The target is RNA polymerase sigma factor CarQ, from Pseudomonadota.

Target sequence: MENQLKEQFLKANNGDKKSYETFLNNIEKMAYKYVQSHISNVHVHDDIVQEILISIHQSRHTYNPSKNLNPWIYAIFHYRTSDHLRKAYKNKEDSIPEEEFEKIKEHYNVTKTIESTELIDKAFKHLNEKQRKVVIMSKIEGYTTAEIAHKMNLNINTVKVTIHRSLEKMRKVLS
Starting binder: MSEEERRRLREYVRGFLIGVRAYEKYGEYFAFDRETNQIYYVDEETFERAKKEALEAFRELIR

Backbone model:
């Protein structure tokens, strides 16, 4: 399947319009499966798939034919889906379905990703999981203390103290 | 630091973290250029440089 898909894509890049139409139809089906597995809100699926198809078209000449096609395709799926999940999570306090919220947490495992970077790893090791989440929401995702308190079901003063204490620990390790 | 500069640093750190996640899942390093709306392969050296810059941006955000 990937080899057949790759052949269709390479023919398309050499000007075969029928191969391109076939390729895009196949990508659309794959994109819907991917988006359905990552986003429960079906009302946005068409928009995300359309953005994926546009990105594939605009990136079509950046694909390296000596490499497997699937990593390139799924990287585009990943970027478009991740960007949508982040915007949806940030823009709405209580309108995100609980199932969608859990998918955001699983898909966007920022804590584990930050821990895998060599230089930040030490700073995060001194924080517990709650502290790491609060710092990520505050400093990387840009949530206000009120938004963090609401999302984590914490008192707003508790969030402020947690941020302050966590940042002091991190600065001490990083200095 | 201005709020605009802080927003740009956050975008840089988030973009890098998305790229790390893509590498963990798909085994290739990629960068996304929002101006051209294109995805690009990056070699390991370029990726390591981007990691260093992302860590510097993160340090500025928590300062």
């Amino acid at each position: 399947m990937e080899n057949q898909l790759k052949e269709q894509f390479l023919k398309a890049n050499n000007g075969d319009k029928k191969s391109y139409e076939t390729f895009l139809n196949n990508i659309e089906k794959m994109a819907y499966k991917y988006v359905q597995s990552h986003i429960s809100n079906v009302h946005v699926h068409d928009d995300i798939v359309q953005e994926i198809l546009i990105s594939i078209h605009q990136s079509r000449h950046t694909y390296n034919p000596s490499k497997n096609l699937n990593p390139w395709i799924y990287a585009i799926f990943h970027y478009r889906t991740s960007d949508h999940l982040r915007k949806a999570y940030k823009n709405k306090e209580d309108s995100i379905p609980e199932e969608e919220f859990e998918k955001i947490k699983e898909h966007y495992n920022v804590t584990k990703t930050i821990e895998s970077t060599e230089l930040i790893d030490k700073a995060f090791k001194h924080l517990n999981e709650k502290q790491r989440k609060v710092v990520i929401m505050s400093k990387i995702e840009g949530y206000t203390t009120a938004e963090i308190a609401h999302k984590m079901n914490l008192n707003i003063n508790t969030v402020k103290v947690t941020i302050h204490r966590s940042l002091e620990k991190m600065r001490k390790v990083l200095s | 630091m201005s709020e605009e500069e802080r927003r740009r640093l956050r975008e840089y750190v988030r973009g890098f973290l998305i790229g790390v996640r893509a590498y963990e899942k798909y085994g290739e390093y990629f960068a996304f250029d929002r101006e051209t709306n294109q995805i690009y392969y990056v070699d390991e050296e370029t990726f390591e440089r981007a990691k260093k810059e992302a860590l510097e941006a993160f340090r500025e955000l928590i300062r």

Everything below, structures and outcomes alike, is computed; no assay has tested whether any of these designs binds.

Does the K25S/E28P variant, with mutations near the end of helix 1 and in the loop after it, bind the target less well than the best design so far, here the starting binder?

Result: Yes, less well, by prediction. The binder's Glu28 forms a salt bridge with the target's Lys67 and rests against Pro71, while Lys25 makes only slight contact with Tyr34, His38 and His107. The variant has no reliable modelled pose. Proline carries no charge to pair with Lys67, which probably hurts, though K25S may share the blame. The starting binder stays the best.

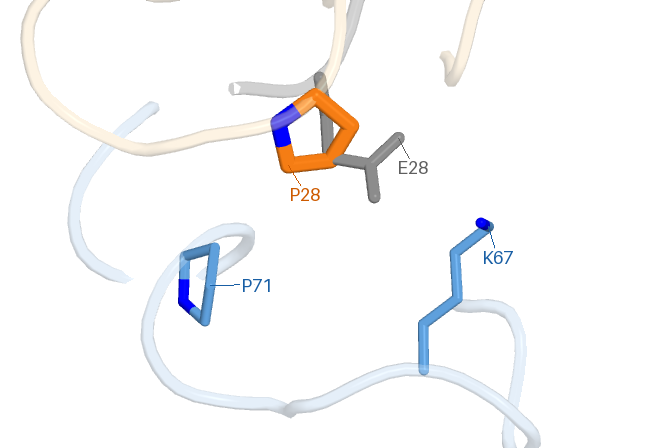
Close-up of E28P, with the old side chain in gray, the new one in orange and the target's Lys67 and Pro71 in blue. Only one of the repeated predictions is pictured each time, with dashes for its possible hydrogen bonds; the description keeps to bonds found in a majority of the models.

Indicate whether E11D/F30H, one mutation in helix 1 and one in strand 1, raises, lowers, or preserves binding to the target.

Result: Lowers it, the model predicts. Binder Phe30 sits against the target's Pro71, Trp72 and Ala75, whereas Glu11 has only a light touch on Arg86. No dependable placement emerges for the variant. Histidine is more polar than phenylalanine, so it likely suits this greasy patch less well, but the two mutations are not separated. Neither is kept.

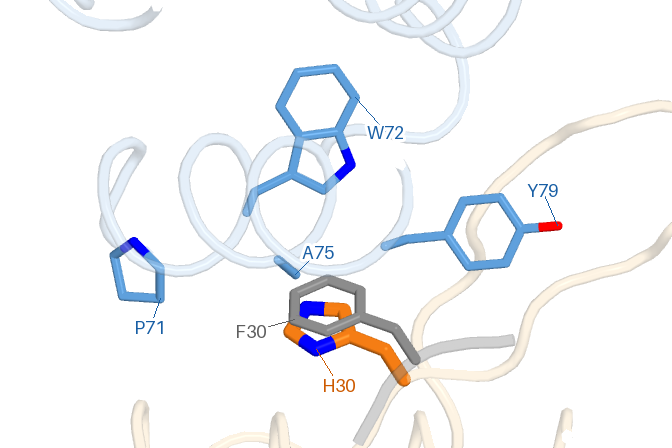
Close-up of F30H beside the target's Pro71, Trp72, Ala75 and Tyr79.

Up, down, or flat: binding after R14L/Q38N/K51L, which changes helix 1, strand 2 and helix 2?

Result: Down, in the prediction. Binder Arg14 lies against the target's Arg86 and Ile140 and its side chain hydrogen-bonds to the backbone of Ile140. Gln38 packs on Gln58 and bonds to its backbone; Lys51 just grazes Thr117 and Glu118. The variant's interface cannot be modelled with confidence. Leucine cannot make Arg14's hydrogen bond, a plausible part of the loss, yet three mutations arrive together and none can be singled out. The starting binder remains the reference.

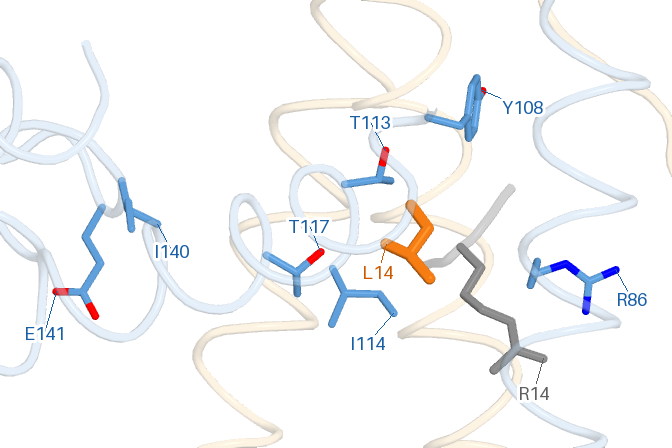
Close-up of R14L, with the target's Arg86, Tyr108, Thr113, Ile114, Thr117, Ile140 and Glu141.

My supervisor asked me to check this, so I would be grateful for your help: is the I18F/Q38S version, mutated in helix 1 and strand 2, a better binder than the best design so far?

Result: Yes, it's the better binder, as far as the model can tell. Ile18 packs on the target's Tyr79, and its backbone hydrogen-bonds to His78. Phe18 loses that bond but packs on Ala75, His78 and Tyr79. Ser38 swaps the Gln58 contacts for packing on Ser59. Elsewhere, binder Arg34 gives up its salt bridge with Asp83. The larger aromatic ring probably helps by covering more of the target, though the pair is tested as one. Both mutations are carried forward.

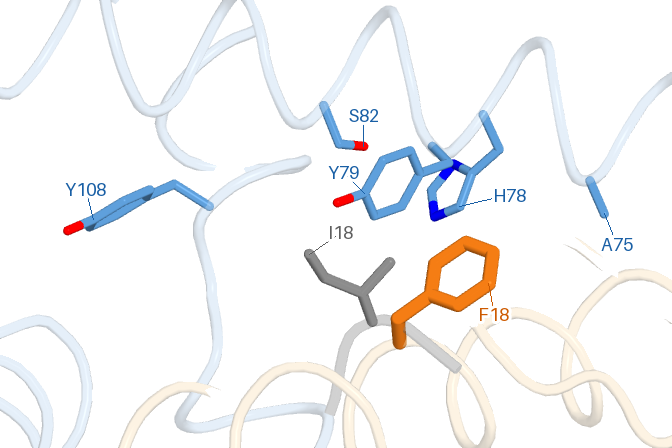
Close-up of I18F, with the target's Ala75, His78, Tyr79, Ser82 and Tyr108.

In which direction does F32V/I62G, in strand 1 and near the end of helix 2, push binding?

Result: Downward, according to the prediction. Binder Phe32 packs on the target's Tyr79. Ile62 packs on Lys139, Leu167 and Met170, and its backbone hydrogen-bonds to Arg171. With both mutations the pose is no longer trustworthy. Glycine has no side chain to fill Ile62's place, a likely cost, but F32V also trims a contact. The best design so far is unchanged.

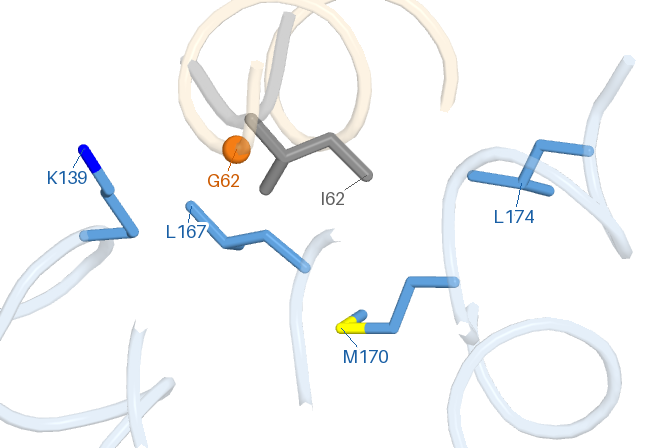
Close-up of I62G, the variant laid onto the earlier design's pose, with the target's Lys139, Leu167, Met170 and Leu174.

Does F16E/F32Y, in helix 1 and strand 1, weaken or strengthen binding to the target?

Result: It is predicted to weaken it. Binder Phe16 packs on the target's Leu119, and Phe32 on Tyr79. The model finds no secure arrangement for the variant. Placing a charged glutamate beside Leu119 is the likelier problem, since tyrosine keeps the aromatic ring at position 32, but this test cannot prove it. Both positions stay phenylalanine.

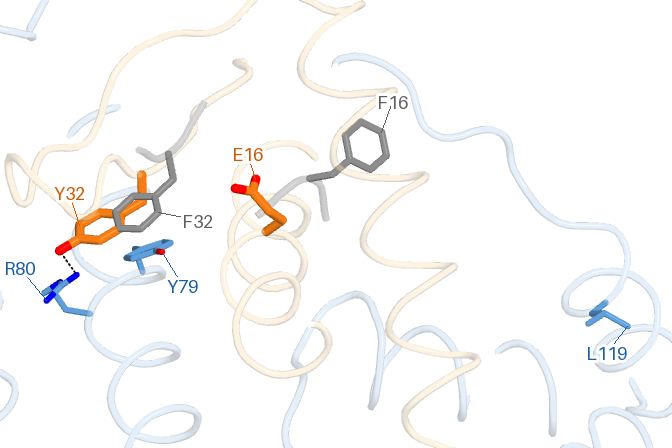
Close-up of F32Y and F16E, with the target's Tyr79, Arg80 and Leu119.

Does the L17E variant, a single mutation in helix 1, bind the target less well than the best design so far?

Result: Yes, less well, in the modelled ranking. Binder Leu17 packs on the target's Thr113 and Ile114; with Glu17, no convincing pose is found. Here one mutation accounts for the whole drop. A charged side chain is probably a poor replacement for a greasy one next to Ile114. Leu17 is retained.

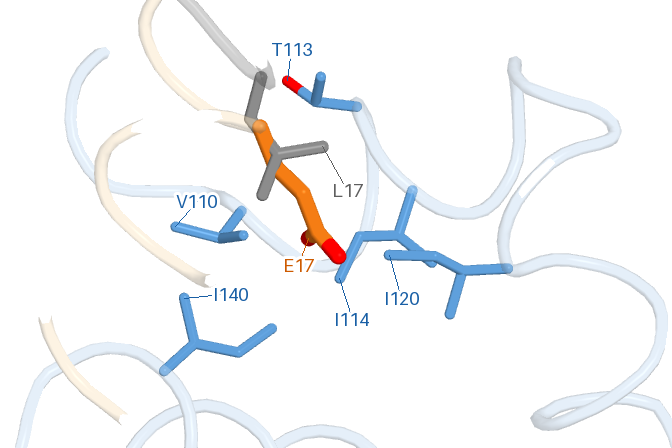
Close-up of L17E, the variant laid onto the earlier design's pose, with the target's Val110, Thr113, Ile114, Ile120 and Ile140.

Indicate whether R14G/L61N, in helices 1 and 2, raises, lowers, or preserves binding to the target.

Result: Lowers it, and by a wide predicted margin. Binder Arg14 packs on the target's Ile140 and its side chain hydrogen-bonds to that residue's backbone, despite having the like-charged Arg86 nearby. Leu61 only brushes Lys139. The variant yields no pose worth trusting. Glycine removes the whole Arg14 side chain, which likely matters, although L61N could contribute. Neither mutation is adopted.

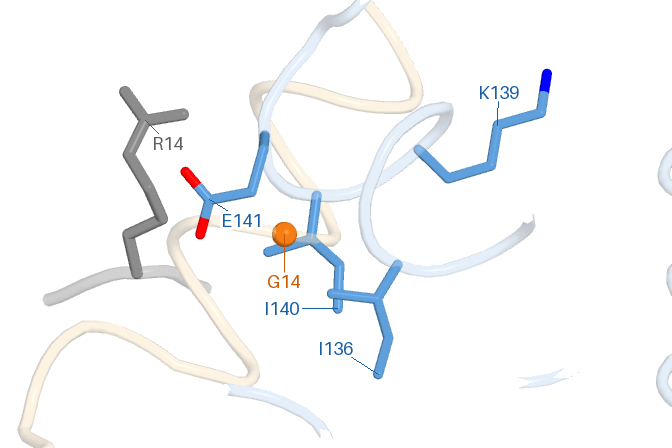
Close-up of R14G, the variant laid onto the earlier design's pose, with the target's Ile136, Lys139, Ile140 and Glu141.

Up, down, or flat: binding after F16A, a single mutation in helix 1?

Result: Down, by prediction. Phe16 packs on the target's Leu119, while Ala16 has no steady contact with the target. The pose also shifts: binder Leu17 loses Thr113 and Ile114, and Phe18 loses Ala75. Alanine is probably too small to replace the ring, though the shift makes the cause hard to pin to one contact. Phe16 stays.

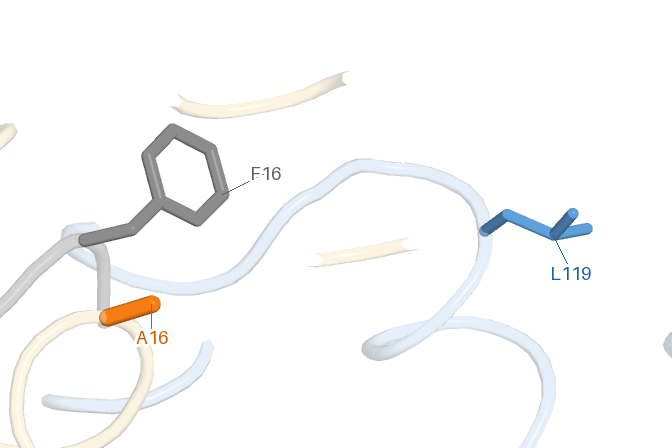
Close-up of F16A beside the target's Leu119.

My supervisor asked me to check this, so I would be grateful for your help: is the R59K version, mutated in helix 2, a better binder than the best design so far?

Result: Yes, it's the better binder, the model predicts. Arg59 makes only a marginal contact with the target's Leu174, whereas Lys59 packs on it. Both residues are positively charged, so the gain more likely reflects the fit against Leu174 than a change of charge. R59K is carried forward.

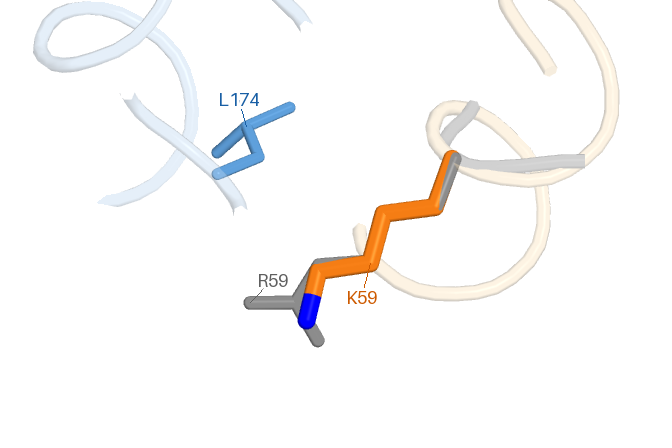
Close-up of R59K beside the target's Leu174.

In which direction does F18I, a single mutation in helix 1, push binding?

Result: Downward, in the computed ranking. Phe18 packs on the target's Ala75, His78 and Tyr79; Ile18 keeps only Tyr79. Binder Asn37 also loses a hydrogen bond to Arg80. The smaller side chain, lacking an aromatic ring, probably covers too little here. Tested alone, this reversal supports Phe18, which remains.

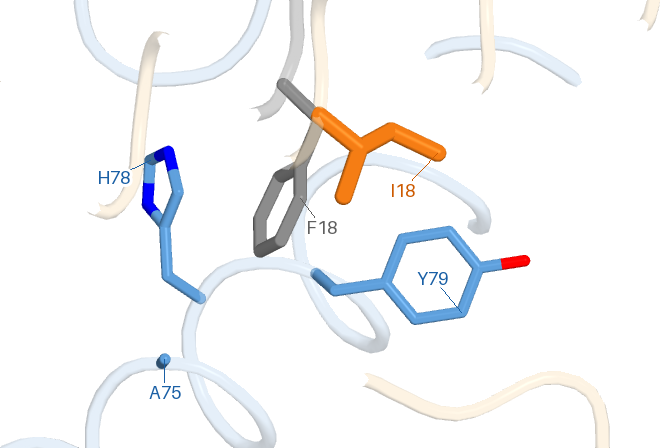
Close-up of F18I, with the target's Ala75, His78 and Tyr79.

Does E24L/Y41P, in helix 1 and strand 2, weaken or strengthen binding to the target?

Result: It weakens it, by prediction. Binder Glu24 hydrogen-bonds to the target's Ser116, and Leu24 hardly meets that residue. Tyr41 packs on Tyr63, Asn64, Lys67 and Trp72, with a side-chain hydrogen bond to the backbone of Asn68; Pro41 keeps only Trp72. Leucine cannot hydrogen-bond through its side chain and proline is smaller than tyrosine, so both changes may cost something. Neither is kept.

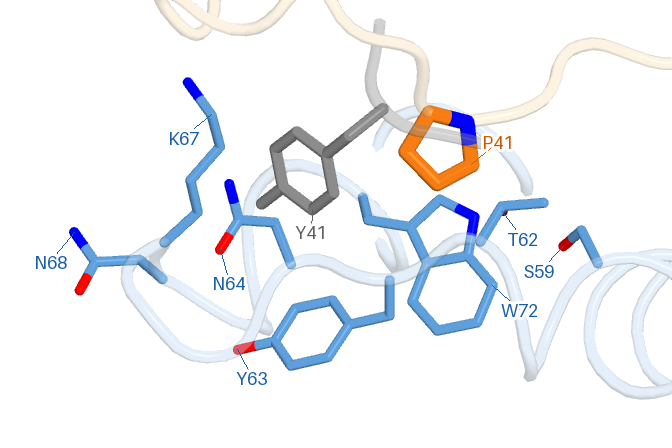
Close-up of Y41P, with the target's Ser59, Thr62, Tyr63, Asn64, Lys67, Asn68 and Trp72.

Does the S38Q/Y41L variant, with both mutations in strand 2, bind the target less well than the best design so far?

Result: No, it is predicted to bind better. Ser38 lightly touches the target's Gln58 and Ser59; Gln38 packs on Ser55 and hydrogen-bonds to it. Leu41 gives up Tyr41's bond to the Asn68 backbone and its packing on Asn64, but still packs on Tyr63, Lys67 and Trp72. Glutamine's longer polar side chain probably helps it engage Ser55, though the gain belongs to the pair. Both mutations are carried forward, returning position 38 to its starting residue.

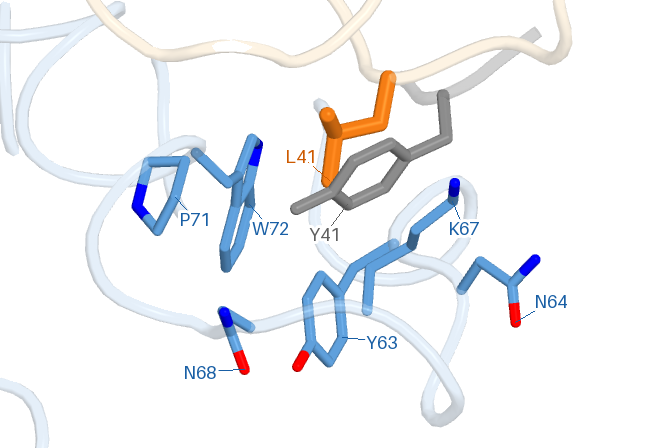
Close-up of Y41L, with the target's Tyr63, Asn64, Lys67, Asn68, Pro71 and Trp72.

Indicate whether L17I/F32R, in helix 1 and strand 1, raises, lowers, or preserves binding to the target.

Result: Lowers it, with a large predicted drop. Binder Leu17 packs on the target's Thr113 and Ile114, and Phe32 on Tyr79. The variant has no credible modelled interface. Replacing an aromatic ring with a charged arginine is the more drastic change and may dominate, but L17I is not tested alone. Both mutations are dropped.

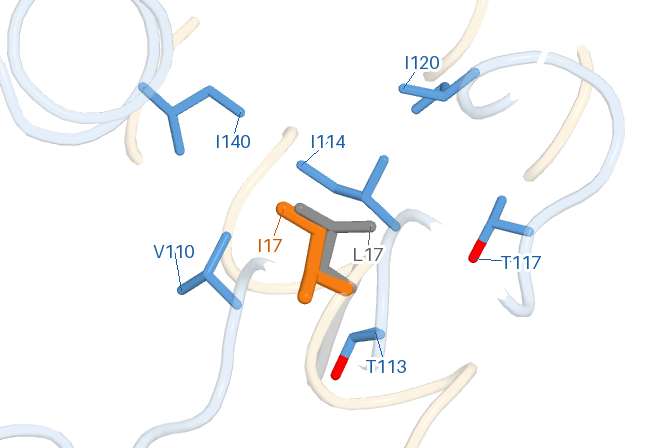
Close-up of L17I, the variant laid onto the earlier design's pose, with the target's Val110, Thr113, Ile114, Thr117, Ile120 and Ile140.

Up, down, or flat: binding after R10K/L55M, in helices 1 and 2?

Result: Down, and far down in the prediction. Arg10 packs on the target's Lys139, Ile140 and Gly142, while Lys10 keeps only Lys139. Leu55 and Met55 both pack on Leu119. Binder Glu24 also loses its hydrogen bond to Ser116. The reduced reach of Lys10 may contribute, but these contacts do not fully explain so large a fall. Arg10 and Leu55 stay.

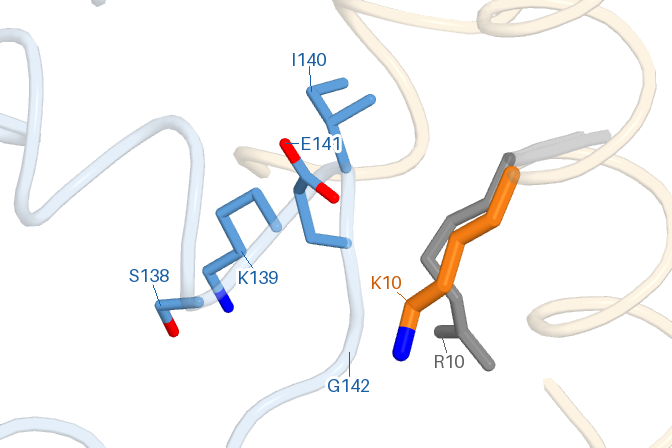
Close-up of R10K, with the target's Ser138, Lys139, Ile140, Glu141 and Gly142.

My supervisor asked me to check this, so I would be grateful for your help: is the F16I/R21L/F32Y version, mutated in helix 1 and strand 1, a better binder than the best design so far?

Result: Yes, it's the better binder, according to the model. Oddly, the mutated residues gain little: Ile16 loses Phe16's packing on the target's Thr117, Leu21 merely skims His78 and Thr113, and Tyr32 still packs on Tyr79. Elsewhere, binder Leu17 adds Thr117 and Asn37 gains a hydrogen bond to Tyr79. The contacts do not clearly explain the improvement, and no single mutation can claim it. All three are carried forward.

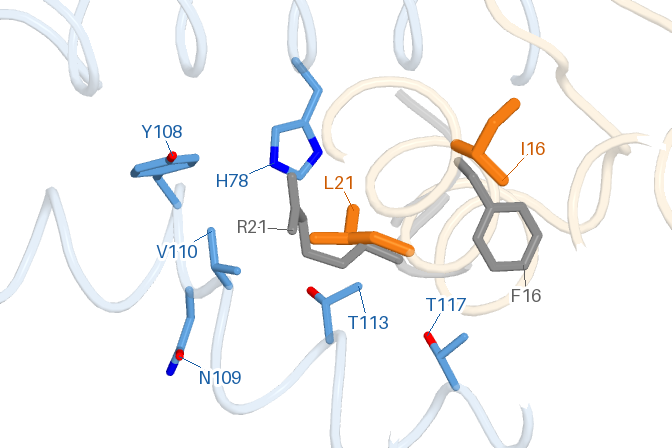
Close-up of R21L and F16I, with the target's His78, Tyr108, Asn109, Val110, Thr113 and Thr117.

This last variant is the overall best, predicted to bind far better than the starting binder. It differs from it by F16I, I18F, R21L, F32Y, Y41L and R59K.

Final binder: MSEEERRRLREYVRGILFGVLAYEKYGEYFAYDRETNQIYLVDEETFERAKKEALEAFKELIR

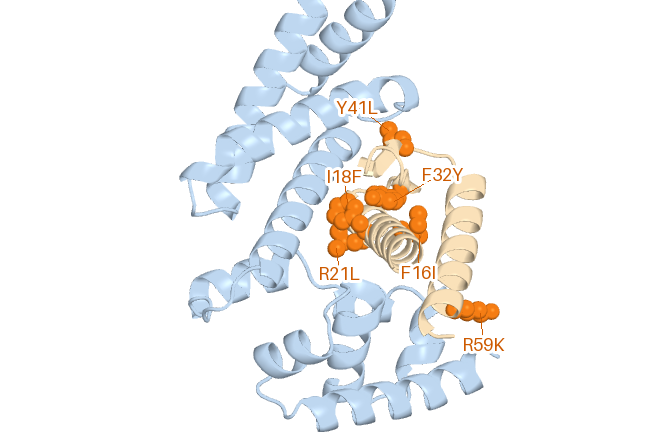
The whole final complex, with the target in pale blue, the binder in pale orange and the side chains that differ from the start as orange spheres.

What does this target want from a binder? The predictions favor a greasy, partly aromatic surface with a few well-placed polar and charged groups. The firmest lessons come from single mutations: Phe18 is favored over isoleucine against Ala75, His78 and Tyr79; Leu17 over glutamate beside Thr113 and Ile114; and Lys59 over arginine at Leu174. At position 16, alanine lowers predicted binding by itself, while isoleucine is accepted within an improved trio.

Other lessons are less certain because mutations came together. The predictions favor keeping an aromatic residue at 30 and 32, a bulky greasy one at 62, leucine at 41 and 55, Arg10 and Arg14 near Ile140, Glu24 for Ser116, and Glu28 for Lys67. Position 38 is unsettled, since serine and glutamine each appear in an improved pair. What the predictions advise against is charge facing the greasy patches, glycine or proline in place of a contacting side chain, and treating similar residues as interchangeable without testing them.